Target, a bacterial plasmid stabilization system protein: MSQAYHLVWTANALEDLLEIIAYIKEDNPDAAERVYRSIREKAESSSFFPLKGRVVPELEREGITLYREIVAPPWRIIYRIMDERVYVMAIVDSRRNLEDLLLRKLLKK

Starting design, a 71-residue minibinder: SFYALAKLFLQILKLLTPPEYKEVIEEMEKKVEETESDPEGSEEKLKEFIEKKLERVGLSYYIKYFNMIVI

This is the structural model for those sequences.
């Protein structure tokens, strides 16, 4: 049996999380902590069962299958598996059509 | 509140950054708690303390996020 993977947050994912929290607190300060916990807990679950998340559909249509997602509604947590680690790569709003943004965020790095 | 949001920012930073930052982040968390408890505590001086500490340890990039969150 494989061991649980080590969860690593990339700088881009940390920045996405900080931006989300800053945005949420402007409209609903009491929600900011709850949103943080939801995202953190869901991201941590990906290190335990890393193949559970689906391949990101927008990237799969472009032939890119390295990135998977798990959802803490409305947020999509984008990750990849490498060397027995799970790297959280980006956190994006599921309500946006972000194909070009995802290609730029993930392939640029 | 300012103190609650400052704690949240530091919690995110501590939880998600490499472990070599843990001690300096915990120092900032302690300062937040001390200032919150102090009747003469100053939010403005606490903000300056955190900004200086982030700059000193090479995390100055995140000062903008700190300000976006606590203001």
């Amino acid at each position: 049996m494989s061991q649980a993977y080590h969860l690593v947050w990339t700088a881009n994912a940390l920045e996405d999380l900080l931006e989300i929290i800053a945005y949420i607190k402007e409209d609903n300060p009491d929600a900011a902590e709850r949103v943080y916990r939801s995202i953190r807990e869901k991201a941590e679950s990906s290190s335990f069962f890393p193949l559970k998340g689906r391949v990101v559909p927008e990237l799969e249509r472009e032939g890119i299958t390295l990135y998977r997602e798990i959802v803490a509604p409305p947020w999509r947590i984008i990750y990849r598996i490498m060397d027995e680690r799970v790297y959280v790569m980006a956190i994006v709003d599921s309500r946006r059509n972000l194909e070009d943004l995802l290609l730029r965020k993930l392939l640029k790095k | 509140s300012f103190y609650a949001l400052a704690k949240l920012f530091l919690q995110i930073l501590k939880l998600l950054t490499p472990p070599e930052y843990k001690e300096v982040i915990e120092e900032m968390e302690k300062k937040v708690e001390e200032t919150e408890s102090d009747p003469e505590g100053s939010e403005e001086k606490l903000k300056e303390f955190i900004e200086k500490k982030l700059e000193r340890v090479g995390l100055s990039y995140y000062i903008k996020y700190f300000n976006m969150i606590v203001i």

The site was mostly helical, with a nonpolar patch around target Leu14, Leu18 and Tyr36, bordered by charged residues including Glu15, Glu19, Lys25 and Arg40. The binder covered it with helices 1 and 4. All structures and outcomes here were computed, not measured. Every mutation was made in the binder.

## Trial 1: Gln11Phe

Gln11, on helix 1, only grazed target Tyr36. For this binder, Gln11Phe was predicted to hinder binding severely. The variant could not be placed reliably on the target, so contacts offered no explanation. The start remained the running best.

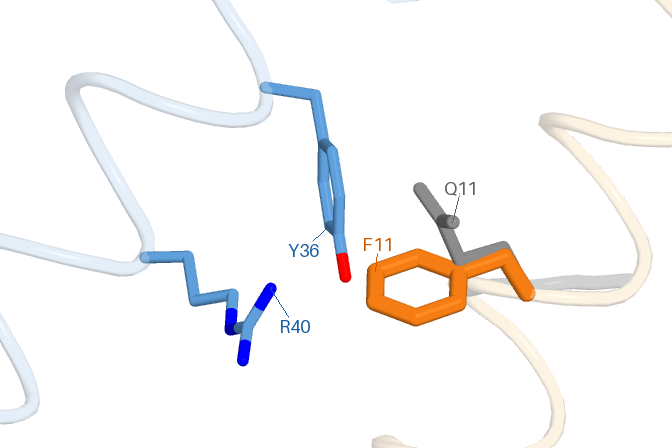
Gln11Phe overlaid on the earlier pose, with the old side chain gray, the new one orange, and target Tyr36 and Arg40 blue. Only one of the repeated predictions is pictured each time, with dashes for its possible hydrogen bonds; the text goes by what most predictions agree on, which may be fewer bonds.

## Trial 2: Leu16Met/Arg56Glu

Leu16, on helix 1, lay against target Trp9 and Leu14, while Arg56, on helix 3, had no lasting target contact. Note on Leu16Met/Arg56Glu: it greatly improved predicted affinity, and both mutations were kept. Methionine retained the old contacts and also reached target Leu17. Glu56 stayed off the interface but might have acted through charge or helix stability; the trial could not separate the two.

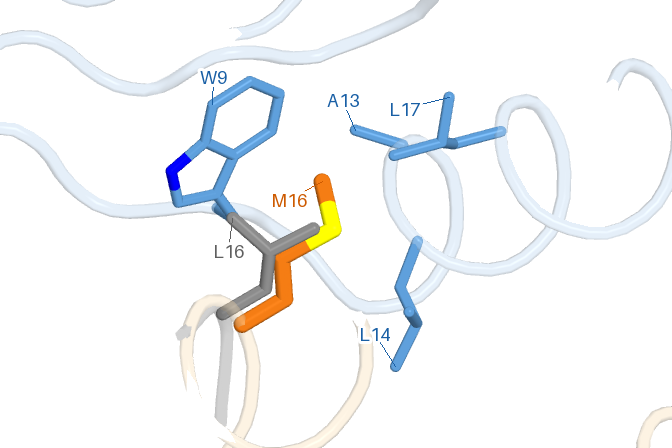
Leu16Met with target Trp9, Ala13, Leu14 and Leu17.

## Trial 3: Tyr62Leu

Tyr62, on helix 4, rested on target Leu14 and Leu18. The computed affinity conferred by Tyr62Leu exceeded that of the running best, and the mutation was carried forward. Leucine touched only target Leu14, and binder Tyr65 replaced Tyr61 in hydrogen bonding to target Glu15. A smaller nonpolar side chain may have let the helix settle better.

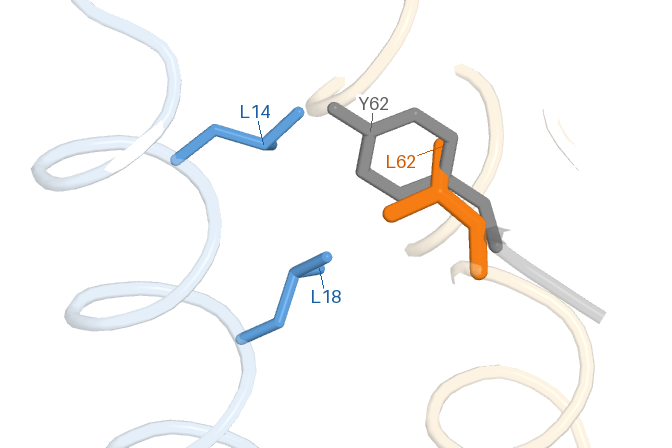
Tyr62Leu with target Leu14 and Leu18.

## Trial 4: Leu62Arg

Leu62 sat against target Leu14. In the model, the Leu62Arg variant engaged the target far less strongly than the running best did, and it was dropped. Arginine found no stable partner, and binder Phe9, Ile12 and Leu13 lost contacts with target leucines. A charge beside this nonpolar patch probably shifted the binder.

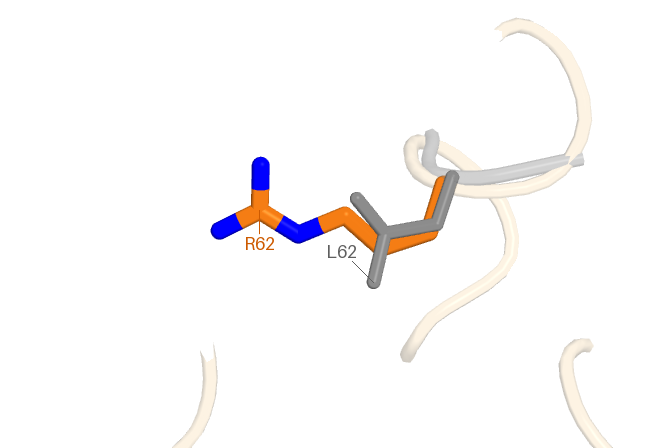
Leu62Arg, with the earlier binder overlaid on the new pose.

## Trial 5: Met16Leu

Met16 touched target Trp9, Ala13, Leu14 and Leu17. In terms of predicted binding, Met16Leu was neither a clear gain nor a clear loss, so methionine stayed. Leucine reached only target Trp9 and Leu14. Methionine's extra reach thus seemed dispensable here, hinting that Arg56Glu had contributed in trial 2.

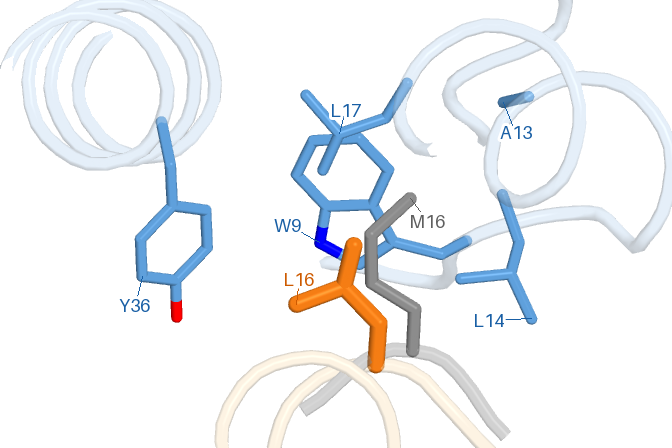
Met16Leu with target Trp9, Ala13, Leu14 and Leu17.

## Trial 6: Gln11Val/Ile12Met/Met16Ile/Tyr61Pro

Gln11 touched target Tyr36, and Ile12 sat among target Leu17, Leu18 and Tyr36. Met16 covered the patch around target Trp9, while Tyr61, on helix 4, met target Glu15. This set was flagged as probably far looser than the running best in the model, and was dropped. No dependable pose emerged. Proline may have disrupted helix 4, but no mutation could be singled out.

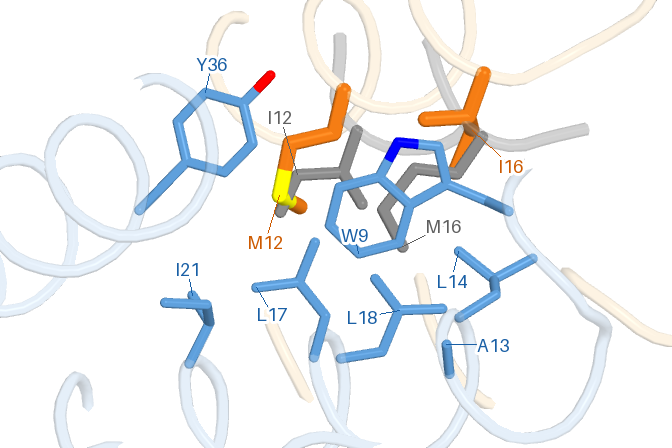
Ile12Met and Met16Ile with target Trp9, Leu14, Leu17, Leu18 and Tyr36.

## Trial 7: Leu15Asp

Leu15, on helix 1, contacted target Trp9, Tyr36 and Arg40. For this binder, Leu15Asp was predicted to be roughly binding-neutral, and it was not adopted. Aspartate formed a hydrogen bond to target Tyr36 and a salt bridge with target Arg40. These plausibly offset the lost nonpolar packing.

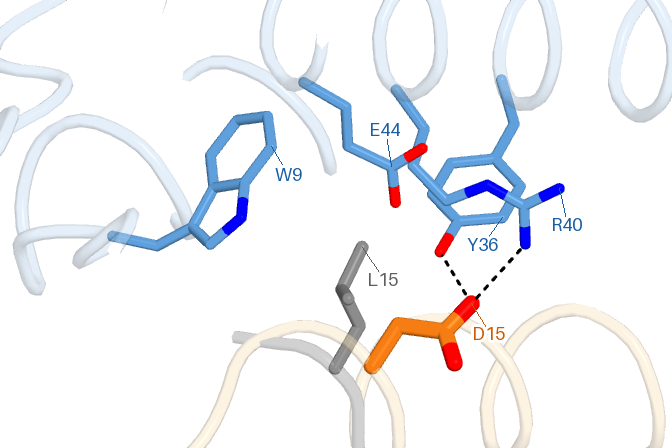
Leu15Asp with target Trp9, Tyr36, Arg40 and Glu44.

## Trial 8: Ala4Lys/Met16Leu

Ala4, on helix 1, had no regular partner, while Met16 spanned target Trp9, Ala13, Leu14 and Leu17. Note on Ala4Lys/Met16Leu: it left predicted affinity about where it was, and the running best stood. Lysine paired with target Asp30, and leucine again covered less surface. Exposed salt bridges often add little because water competes for both charges.

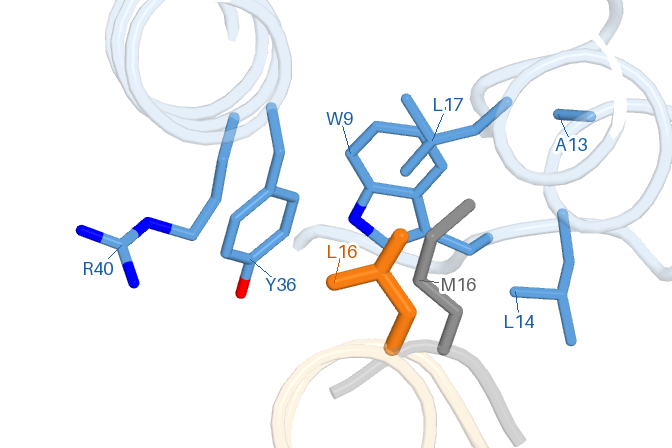
Met16Leu with target Trp9, Leu14, Leu17 and Arg40.

## Trial 9: Ile69His

Ile69, on helix 4, nestled against target Leu18, Ile21 and Ala22. The expected affinity conferred by Ile69His trailed that of the running best by a wide margin, and it was discarded. The model gave no trustworthy placement. A polar ring probably suited this aliphatic surface poorly.

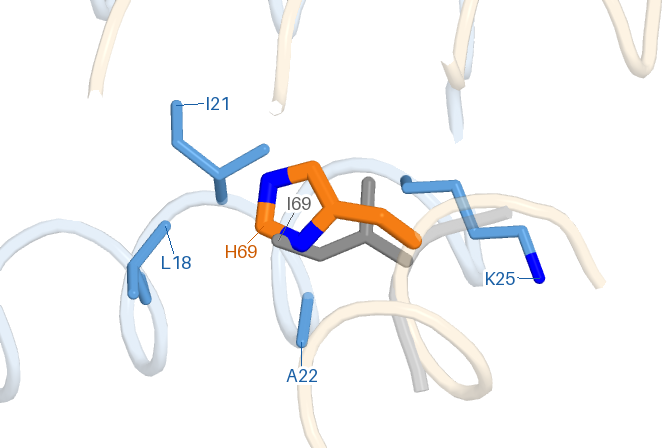
Ile69His overlaid on the earlier pose, with target Leu18, Ile21, Ala22 and Lys25.

## Trial 10: Leu13Phe/Leu15Ala/Tyr61Arg/Tyr65Arg

On helix 1, Leu13 touched target Leu14, and Leu15 met target Trp9, Tyr36 and Arg40. On helix 4, Tyr61 leaned on target Glu15, while Tyr65 covered target Leu18 and hydrogen bonded to target Glu15 and Glu19. The variant was modelled as engaging the target far less strongly than the running best did, and was dropped.

Arg61 and Arg65 formed salt bridges with target Glu15 and Glu19, respectively. However, Phe13 and Ala15 scarcely reached the target, and binder Leu8 left target Ala32 and Tyr36. The new charge pairs apparently could not repay the lost packing.

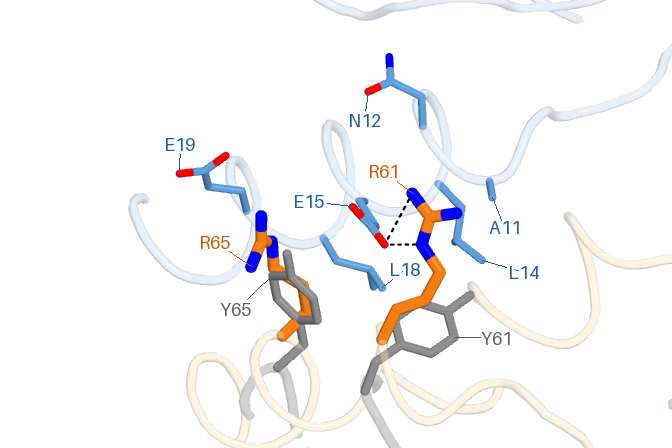
Tyr61Arg and Tyr65Arg with target Glu15, Leu18 and Glu19.

## Trial 11: Ile12Tyr/Leu62Gln

Ile12 contacted target Leu17, Leu18 and Tyr36, and Leu62 contacted target Leu14. In terms of predicted binding, Ile12Tyr/Leu62Gln was a large step backward from the running best, and was not kept. Its pose was uncertain. Crowding by tyrosine, the polarity of glutamine, or both could have been responsible.

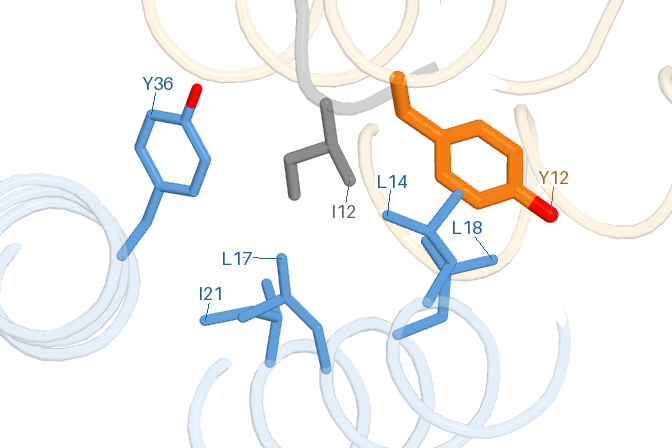
Ile12Tyr with target Leu17, Leu18, Ile21 and Tyr36.

## Trial 12: Leu8His

Leu8, on helix 1, lay across target Ala32, Glu33 and Tyr36. The prediction flagged Leu8His as probably much looser than the running best, and it was set aside. Histidine kept only target Tyr36, while binder Ile12 lost target Leu17 and Leu18. The polar ring may have displaced helix 1.

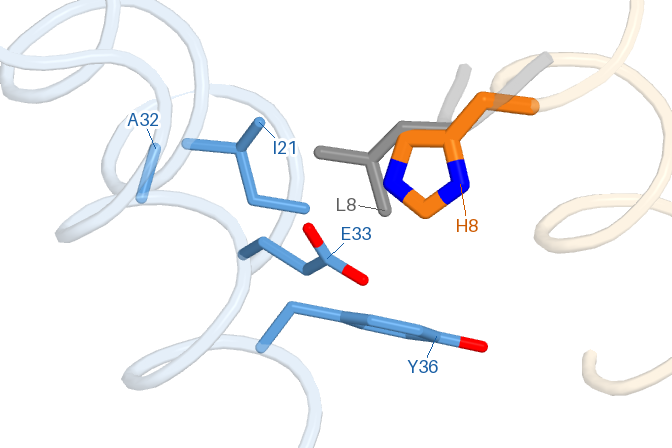
Leu8His with target Ile21, Ala32, Glu33 and Tyr36.

## Trial 13: Gln11Leu

Gln11 rested against target Tyr36. For this binder, Gln11Leu was computed to hinder binding, so glutamine stayed. Leucine still touched that tyrosine, but binder Ile12 lost target Leu17 and binder Leu15 lost target Trp9. Neutral variants had shown those losses too, so the contacts did not explain the decline.

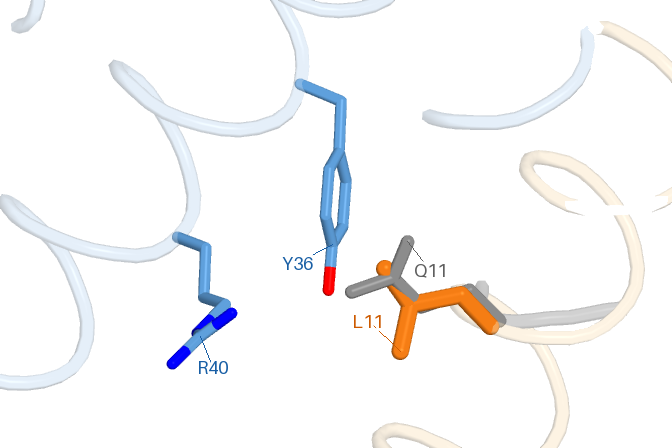
Gln11Leu with target Tyr36 and Arg40.

## Trial 14: Ala4Lys/Leu15Asp/Met16Leu/Thr17Leu

Ala4 lacked a steady contact, Leu15 met target Trp9, Tyr36 and Arg40, and Met16 covered the patch around target Trp9. Thr17, in the loop after helix 1, only brushed target Leu14. Note on this combination: it improved predicted affinity and became the running best.

Lys4 paired with target Asp30, and Asp15 bonded to target Tyr36 and Arg40. Leu16 touched target Trp9, Leu14 and Arg40, while binder Leu17 settled onto target Leu14. The first three mutations had been neutral in earlier variants, so the gain could have come from Thr17Leu or from their joint effect.

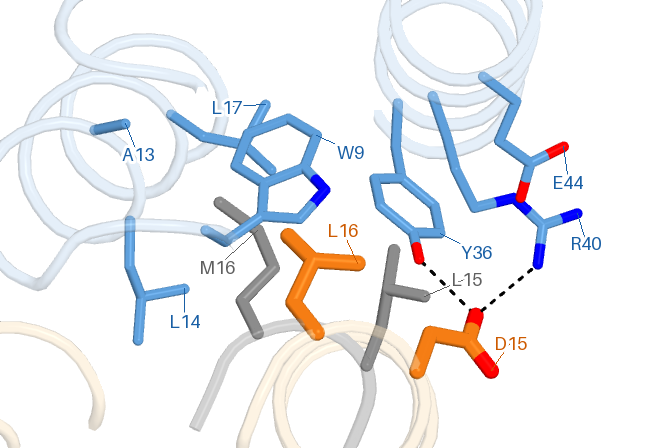
Leu15Asp and Met16Leu with target Trp9, Leu14, Tyr36 and Arg40.

## Trial 15: Lys4Arg/Leu5Val/Leu8His/Leu16Met

Along helix 1, Lys4 paired with target Asp30, Leu5 touched target Lys25, Leu8 met target Ala32 and Glu33, and Leu16 contacted target Trp9, Leu14 and Arg40. The modelled affinity conferred by this set trailed far behind that of the running best, and it was discarded.

Arg4 made no salt bridge, Val5 kept its partner, Met16 spread further, and His8 traded packing for a hydrogen bond to target Glu33. Binder Ile12 again lost target Leu18. Given trial 12, Leu8His was the likeliest cause.

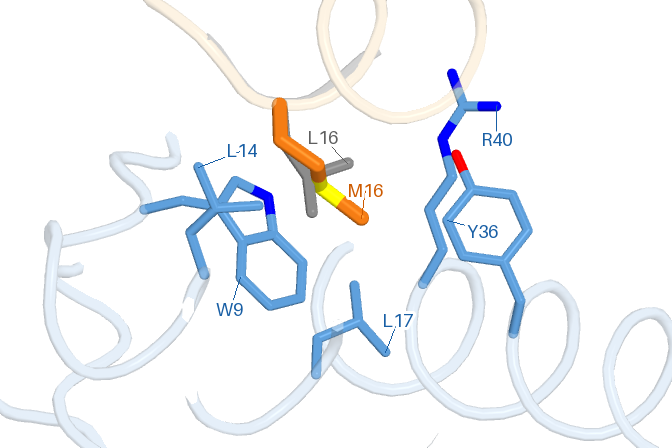
Leu16Met with target Trp9, Leu14, Leu17, Tyr36 and Arg40.

## Trial 16: Leu17Ser/Tyr61Val

Binder Leu17 touched target Leu14, and Tyr61 lay against target Ala11 and Glu15. The Leu17Ser/Tyr61Val variant was predicted to engage the target about as strongly as the running best did, and was not adopted. Ser17 only skimmed target Leu14, as Val61 did target Glu15. Neither larger side chain seemed essential, which argued against crediting trial 14 to Thr17Leu alone.

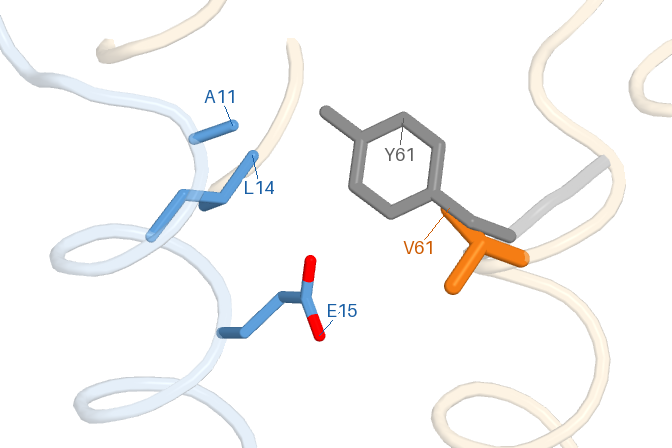
Tyr61Val with target Ala11, Leu14 and Glu15.

## Overall best and target preferences

The trial 14 design ranked highest, with predicted binding far better than the start. It differed from the start by Ala4Lys/Leu15Asp/Thr17Leu/Arg56Glu/Tyr62Leu.

Final sequence: SFYKLAKLFLQILKDLLPPEYKEVIEEMEKKVEETESDPEGSEEKLKEFIEKKLEEVGLSYLIKYFNMIVI

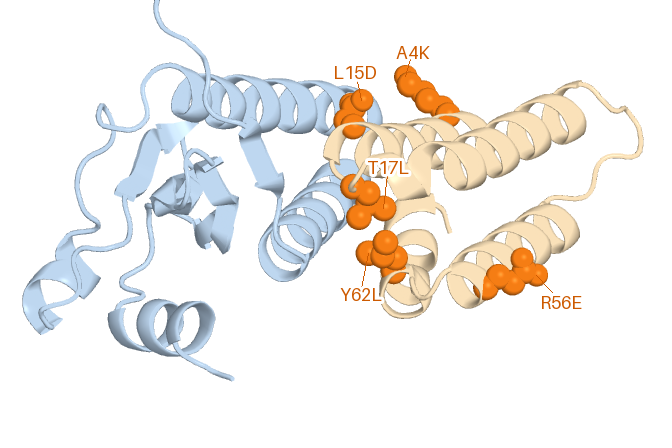
The final complex, with the target pale blue, the binder pale orange, and side chains that differ from the start as orange spheres.

The predictions favored a nonpolar core, with binder Phe9, Ile12, Leu13, Leu16, Leu62 and Ile69 covering target Leu14, Leu18 and Ile21, and binder Leu8 against target Ala32. Single mutations supported aliphatic side chains at binder positions 8, 62 and 69, while position 16 accepted leucine or methionine. Position 11 fared better with glutamine than with leucine or phenylalanine.

At the rim, the favored design matched binder Lys4 to target Asp30, binder Asp15 to target Tyr36 and Arg40, and binder Tyr65 to target Glu15 and Glu19. New salt bridges did not reliably improve predicted binding, however. The predictions argued against histidine at 8 or 69, arginine at 62, and gaining charge pairs at the expense of core packing.